User: The target is a bacterial type I restriction modification DNA specificity domain-containing protein.

Target sequence: MAFETLYSKAGEGGTPTTSNTEFYDNGSIPFIKIDDLSNKYLSANKDYITELGLKKSSAWLIPTHSIIYSNGATIGAISINKYPVCTKQGILGIVPNTNIDVEFLYYFMQSSYFQKEVERVVTEGTMKTAYLKDINHIKCPIPDLDRQKEISHLLSVLSLKEDVERQLLQKYQIQKQYLLRKMFI

Starting minibinder sequence: SLEELFDEIKELLEKLSDSPETRKIAKNFLRKVKEVMKNGASSDALKKVAKEFLDDMLKIFEKDDDDDDDD

Modelled complex:
């Protein structure tokens, strides 16, 4: 089945005019950039836009439990949102259909199969881009929803142990930096 | 514990292992997971094993999908 049949809505985001502080100051809407796409689920966001910023730009509010996928710069960076967010240009929001498990789609889009298909449609230029119109035609061998959930659950069991170990390492690095600063004041 | 993790993985794999092909994929996946976990699991090594498992399963699903697209 074609990739475009997997979602009800998909599209790039947009960056509100950066010189207009009314679009950013005291904003409450998470605004996702590429370096936010390091975890399976988006963590606490550093950047926000206002409702005016949303209204006056090509940004759109991506509903909870969608795929957030970079189709430029670092093609293939991917996360799932747990609350509504907006993204900059070059980052797709993909709202899965009800017969598509968002966690399965998260893993599928990282498969060697999907990455090879995306590479075949990359447009060369100043920055490599995989446009949604071309991604839409990728043939996706998606099983029924029950099989999707069984696979995503299995793969998630593995990543839980990994996440705990990675979080402990991150906390160690932060503690180490703090102690080093205290020693050299 | 590792044994509890491996037992949970085995149970989930049984749900997916309904043919000789999927049973072979499941056995290979479990073997690789055990090796990675006992050798000081790295994030990249586990991701590689998971990615290989998914790619193997996608090949099975691709055969089922081809029957619908010939018209």

Model: All structures and binding outcomes here are predictions from modeled complexes, not measurements.

User: Are the binder substitutions Leu12Ile, Glu62Ala and Asp65Glu together an upgrade over the starting design?

Model: Yes, a predicted upgrade, and this variant becomes the reference. In helix 1, Ile12 keeps leucine's contacts with target His153 and Leu154 and adds Glu150. In helix 3, Ala62 settles against target Pro141, which glutamate only grazed, while the longer Glu65 hydrogen-bonds to the backbone of target Met1. Any of these could contribute.

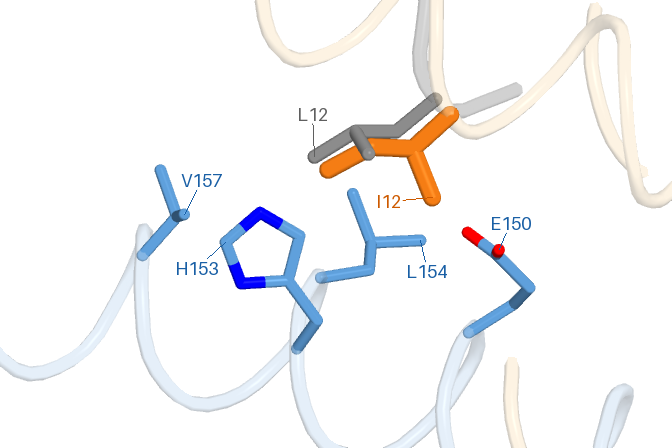
Leu12Ile (old side chain gray, new orange) with target Glu150, His153, Leu154 and Val157 in blue. The close-ups each come from a single predicted structure, whose polar contacts are dashed; a bond that most other predictions lack is treated as absent in the text.

User: Do Lys15Leu, Phe29Tyr and Leu58Ala gain or lose affinity?

Model: They lose a great deal of predicted affinity, and the variant cannot be placed reliably. In the reference, Lys15 forms a salt bridge with target Glu150, Phe29 in helix 2 covers target Leu154 and Leu158, and Leu58 in helix 3 rests on target Phe108 and Pro141. Losing a charge, adding a hydroxyl among leucines or shrinking a hydrophobic side chain could each hurt.

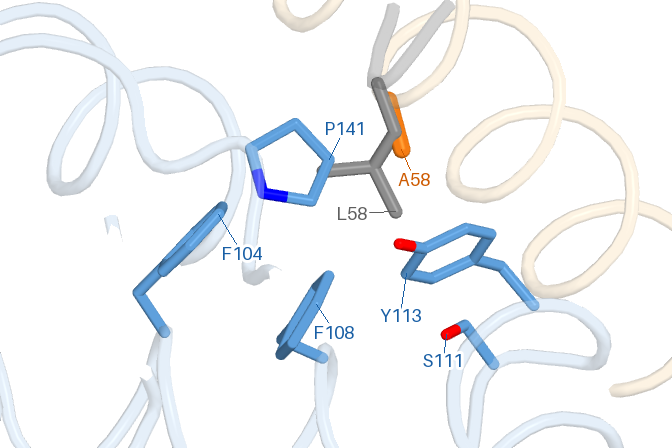
Leu58Ala with target Phe108, Tyr113 and Pro141.

User: Is the Ser43Pro variant a stronger binder?

Model: No, it is predicted to bind about as well. This loop serine hydrogen-bonds to target Glu162. Proline cannot, but it lies against Glu162, Glu165 and Arg166, perhaps an even trade.

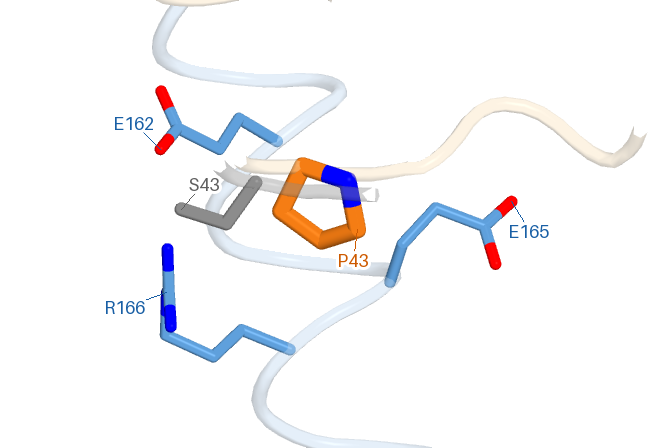
Ser43Pro with target Glu162, Glu165 and Arg166.

User: Does binding rise after Ile9Ala, Lys51His and Leu58Asn?

Model: No, predicted binding falls sharply, with no trustworthy placement on the target. In the reference, Ile9 in helix 1 touches target Leu154, and Lys51 in helix 3 hydrogen-bonds to target Gln115. Both replacements are shorter, and Asn58 would offer a polar amide to the hydrophobic patch at target Phe108. Their effects cannot be separated.

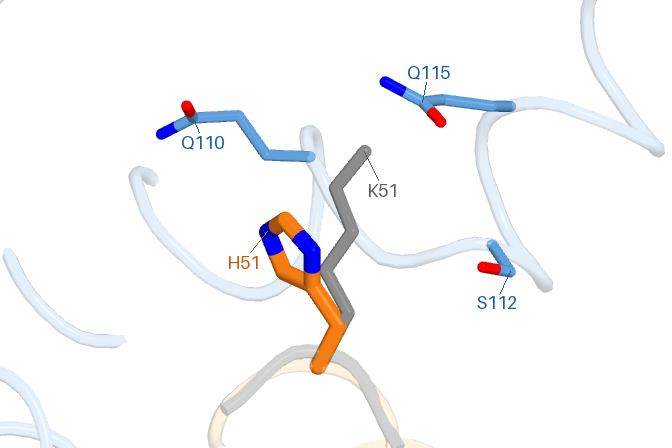
Lys51His, laid onto the earlier design's pose, with target Gln110, Ser112 and Gln115.

User: Do Ser43Gln, Lys47Ala and Glu65Ile raise binding?

Model: They don't; predicted binding is flat. Gln43 exchanges the hydrogen bond with target Glu162 for contact with Glu165. Ala47, in helix 3, gives up only a faint touch on that same Glu162. Ile65 trades the bond to target Met1 for contact with Pro141. These positions appear forgiving.

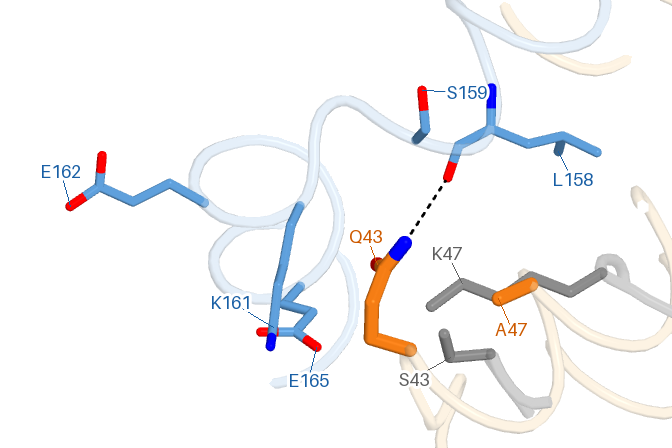
Ser43Gln and Lys47Ala with target Lys161, Glu162 and Glu165.

User: What do Leu13Trp, Lys47Pro and Leu58Val mean for target engagement?

Model: Probably much weaker engagement, by the prediction. Bulky Trp13 in helix 1 loses leucine's contact with target Leu154, and Pro47 makes no lasting contact and may disturb helix 3. The shorter Val58 keeps target Phe108 but swaps Pro141 for Tyr113. Binder Asp55 also loses its bond to that tyrosine's backbone, suggesting a shifted helix.

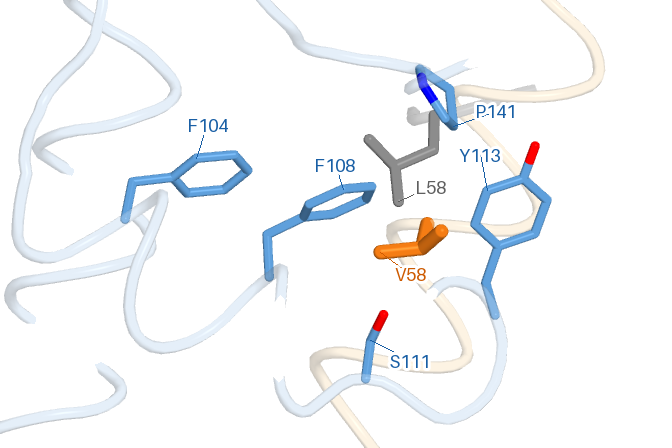
Leu58Val with target Phe108, Tyr113 and Pro141.

User: Are Lys15Asn, Asp55His and Glu65Trp an upgrade over the reference?

Model: No, a large predicted downgrade. Asp55 in helix 3 hydrogen-bonds to the side chain of target Ser112 and the backbone of Ser112 and Tyr113, whereas histidine merely brushes them. A small carboxylate suits backbone NH groups, making this a plausible cause. However, Asn15 also loses the salt bridge to target Glu150, and Trp65 replaces its hydrogen bond with packing against target Met1, Cys140 and Pro141.

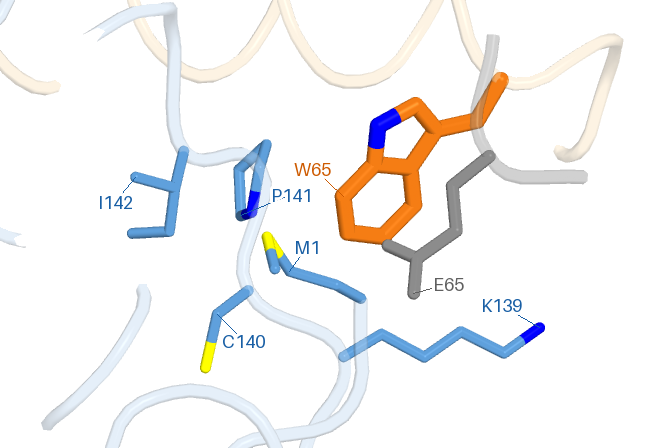
Glu65Trp with target Met1, Cys140 and Pro141.

User: Does Lys59Glu gain or lose affinity?

Model: Neither; predicted affinity is essentially unchanged. Neither side chain at this helix 3 position holds a contact with the target, which likely explains why reversing the charge is tolerated.

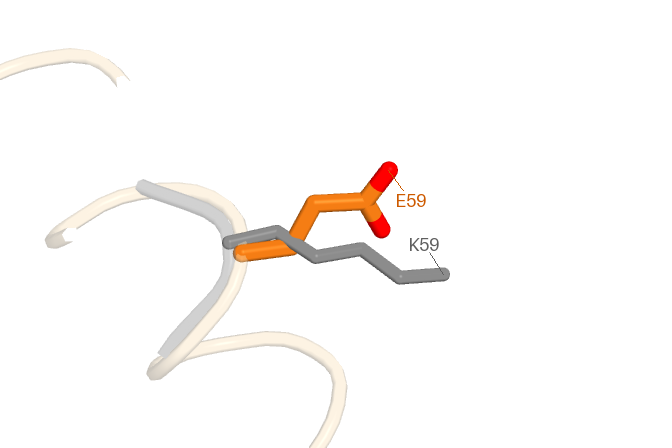
Lys59Glu, with no target residue close enough to draw.

User: Do Glu8Lys, Phe29Ala and Met37Val make a stronger binder?

Model: No, the variant is expected to bind about as well. Lys8 in helix 1 keeps target Val157 and adds His153. In helix 2, Ala29 loses target Leu154 and Leu158, and Val37 leaves target Lys161, just skimming Leu168. Binder Ile9 gains target Val157 and Leu158, which may compensate for the missing ring.

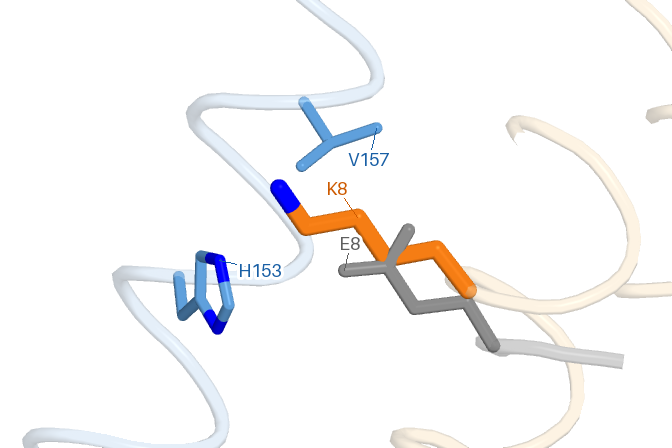
Glu8Lys with target His153 and Val157.

User: Does binding rise after Leu5Phe?

Model: Yes, predicted binding rises, and this variant becomes the reference. Leucine at this helix 1 position touches only target Lys161, while phenylalanine also reaches Val157 and Leu158. The larger ring probably covers this hydrophobic stretch of target helix more fully. Nearby, binder Ile9 gains target Leu158 and binder Glu8 hydrogen-bonds to target His153, although binder Ser43 loses its bond to target Glu162.

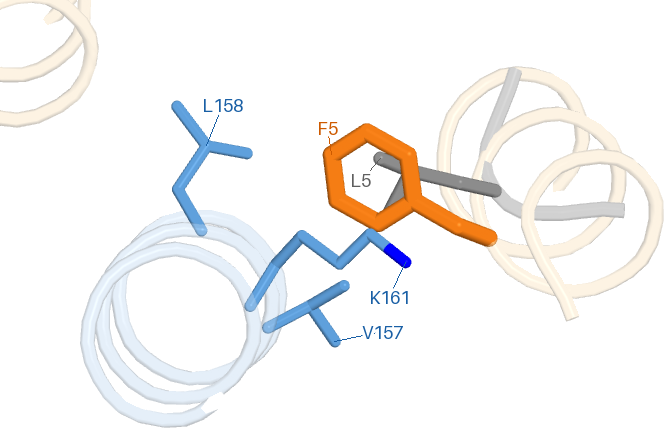
Leu5Phe with target Val157, Leu158 and Lys161.

User: Do Lys15Gln, Asp44Pro and Ala50Asp raise binding?

Model: They don't; they lower predicted binding greatly. Gln15 retains only a faint touch on target Glu150 and Arg147. In the loop, Asp44 has a salt bridge with target Arg166 and a backbone hydrogen bond to Glu162, despite sharing that glutamate's charge; proline loses both. Asp50 in helix 3 presses a charge against target Leu155, which alanine only skirted, and that is probably costly too.

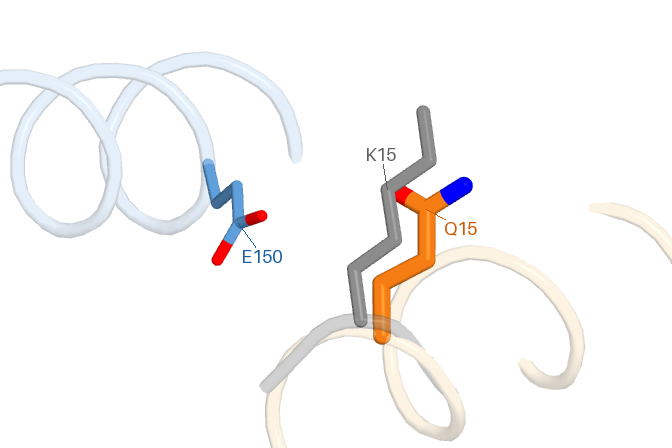
Lys15Gln with target Glu150.

User: What do Ile9Met, Leu13Tyr and Ala41Lys mean for engagement?

Model: Probably much weaker engagement, as modeled. Met9 keeps target Leu154 but loses Leu158, Tyr13 loses leucine's light touch on Leu154, and Lys41 in the loop loses alanine's contact with target Glu165. Binder residues 8, 12 and 16 also shed contacts, so helix 1 may sit less well. As with tryptophan, a large ring at 13 is a suspect, though unproven.

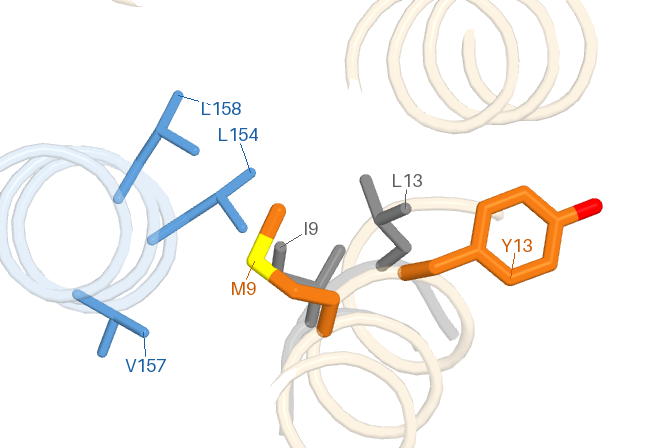
Ile9Met and Leu13Tyr with target Leu154, Val157 and Leu158.

User: Are Met37Val, Asp44Arg and Phe61Leu an upgrade?

Model: No, a predicted downgrade. Val37 loses target Lys161, though it was tolerated in an earlier step. Arg44 forfeits aspartate's links to target Arg166 and Glu162, and binder residues 45 and 46 lose their backbone bonds to that glutamate. In helix 3, Leu61 keeps target Pro143 but not Pro141 or Ile151. Repulsion between binder Arg44 and target Arg166 may contribute.

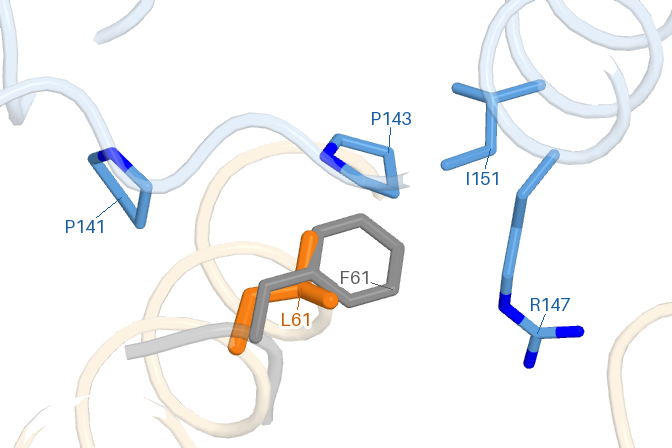
Phe61Leu with target Pro141, Pro143 and Ile151.

User: Do Lys15Arg, Leu16Ile and Phe61Arg gain or lose affinity?

Model: They lose predicted affinity heavily. Arg15 forms a salt bridge with target Glu150, and Ile16 in helix 1 keeps target Glu150 and Ile151 while adding Arg147. Arg61 retains target Pro141 and hydrogen-bonds to the Ile142 backbone, but abandons Pro143 and Ile151. Putting a charge at this hydrophobic site seems the likeliest cost.

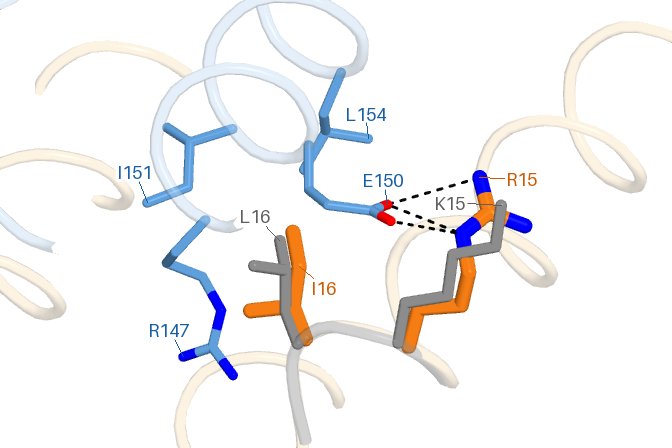
Leu16Ile and Lys15Arg with target Arg147, Glu150 and Ile151.

User: Is Lys15Arg alone a stronger binder?

Model: No, it is predicted to bind about as well. Arginine adds a salt bridge to lysine's contact with target Glu150, but such pairs often yield little when exposed to water. This points to the other substitutions for the previous loss.

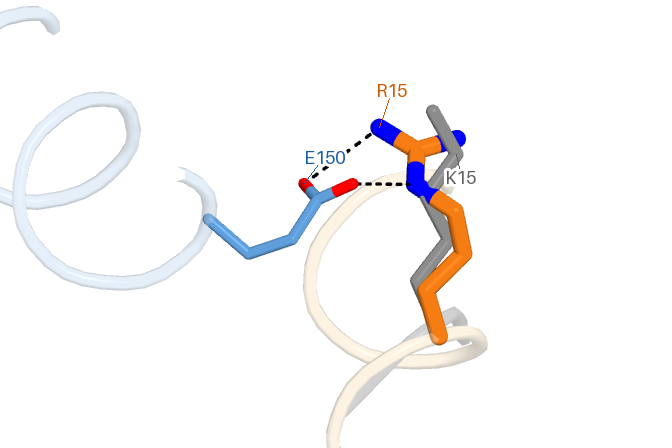
Lys15Arg with target Glu150.

User: Does binding rise after Phe29Leu, Leu54Met and Glu65Gly?

Model: No, predicted binding stays flat. Leu29 keeps target Leu154 but loses Leu158. In helix 3, Met54 holds target Tyr107 and exchanges Ser111 and Leu155 for Phe104 and Ile151, so its surroundings remain hydrophobic. Gly65 drops the bond to target Met1, which again appears dispensable.

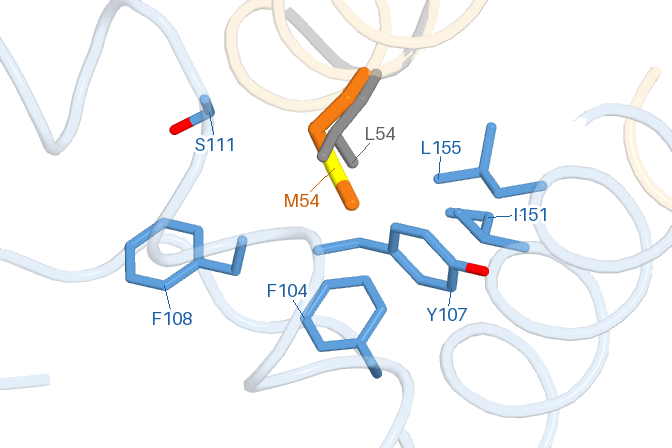
Leu54Met with target Phe104, Tyr107, Ile151 and Leu155.

User: Do Leu2Ala, Lys47Ala and Leu58Glu raise binding?

Model: They don't; predicted binding drops steeply, and the complex cannot be modeled with confidence. Leu2 in helix 1 only grazes target Lys161. Lys47 bonds to target Glu162 through its backbone, and alanine was tolerated there before. Suspicion therefore falls on Glu58, which would put a charge against target Phe108 and Pro141.

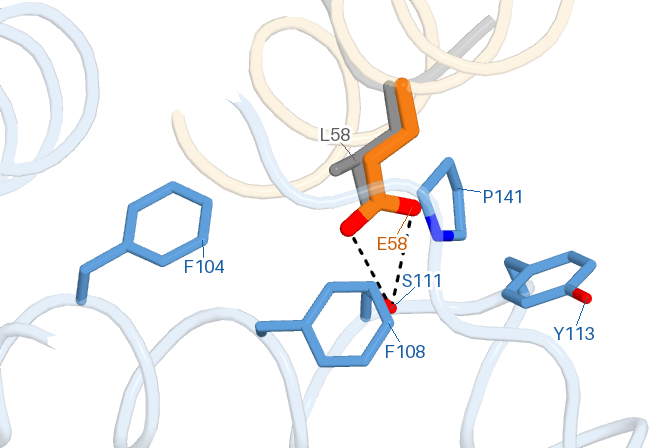
Leu58Glu with target Phe108, Tyr113 and Pro141.

User: What do Leu16Ile, Ala50Gly and Phe61Leu mean for engagement?

Model: Probably no change in predicted engagement. Ile16 keeps target Glu150 and Ile151, and Gly50, like alanine, only skirts target Leu155 and Leu158. Leu61 holds target Pro141 and Pro143 but loses Ile151. Tolerance of these substitutions strengthens the case against Asp44Arg and Phe61Arg in the earlier steps.

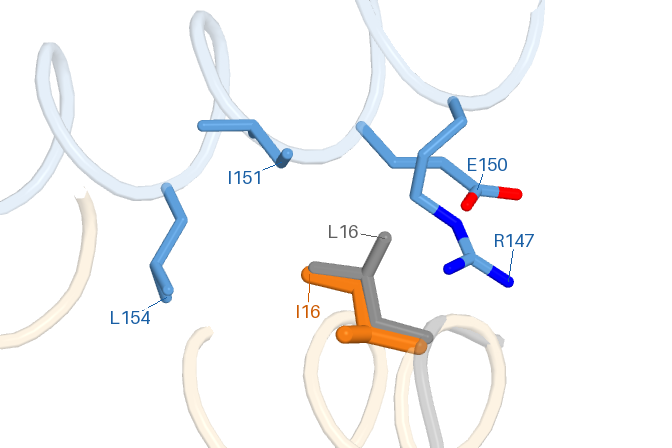
Leu16Ile with target Glu150, Ile151 and Leu154.

User: Which design is best overall, and what does this target want?

Model: The best carries Leu5Phe, Leu12Ile, Glu62Ala and Asp65Glu. It is predicted to bind far better than the starting design, with a confidently modeled interface.

Final sequence: SLEEFFDEIKEILEKLSDSPETRKIAKNFLRKVKEVMKNGASSDALKKVAKEFLDDMLKIFAKDEDDDDDD

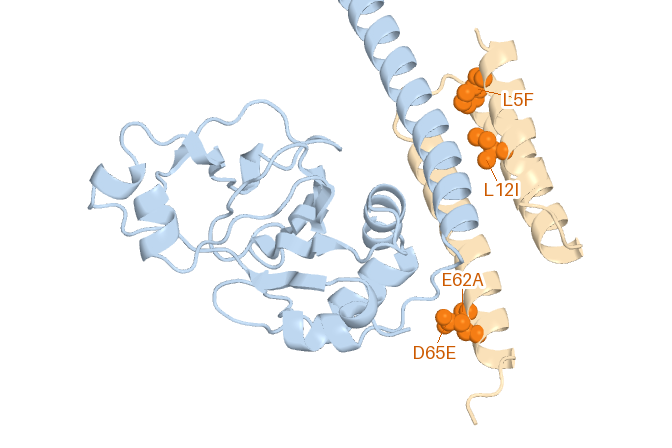
The whole final complex, target pale blue and binder pale orange, with side chains that differ from the start as orange spheres.

The predictions favor hydrophobic coverage of the target helix from Glu150 to Lys161 by binder Phe5, Ile9, Ile12 and Leu16, with Phe5 the only gain traced to a single substitution. On helix 3, they favor leucine or methionine at 54, leucine at 58 and phenylalanine or leucine at 61, facing target Tyr107, Phe108, Pro141 and Pro143. Every variant replacing Leu58 fares far worse, though always alongside other substitutions.

Among polar contacts, they favor keeping binder Asp55 for target Ser112 and Tyr113, binder Asp44 for target Arg166, and lysine or arginine at 15 for target Glu150. Binder positions 43, 59 and 65 accept varied side chains, and 29 accepts smaller nonpolar ones. On the evidence of combined substitutions, the predictions disfavor charges at 50, 58 and 61, large rings at 13, and proline at 44 or 47.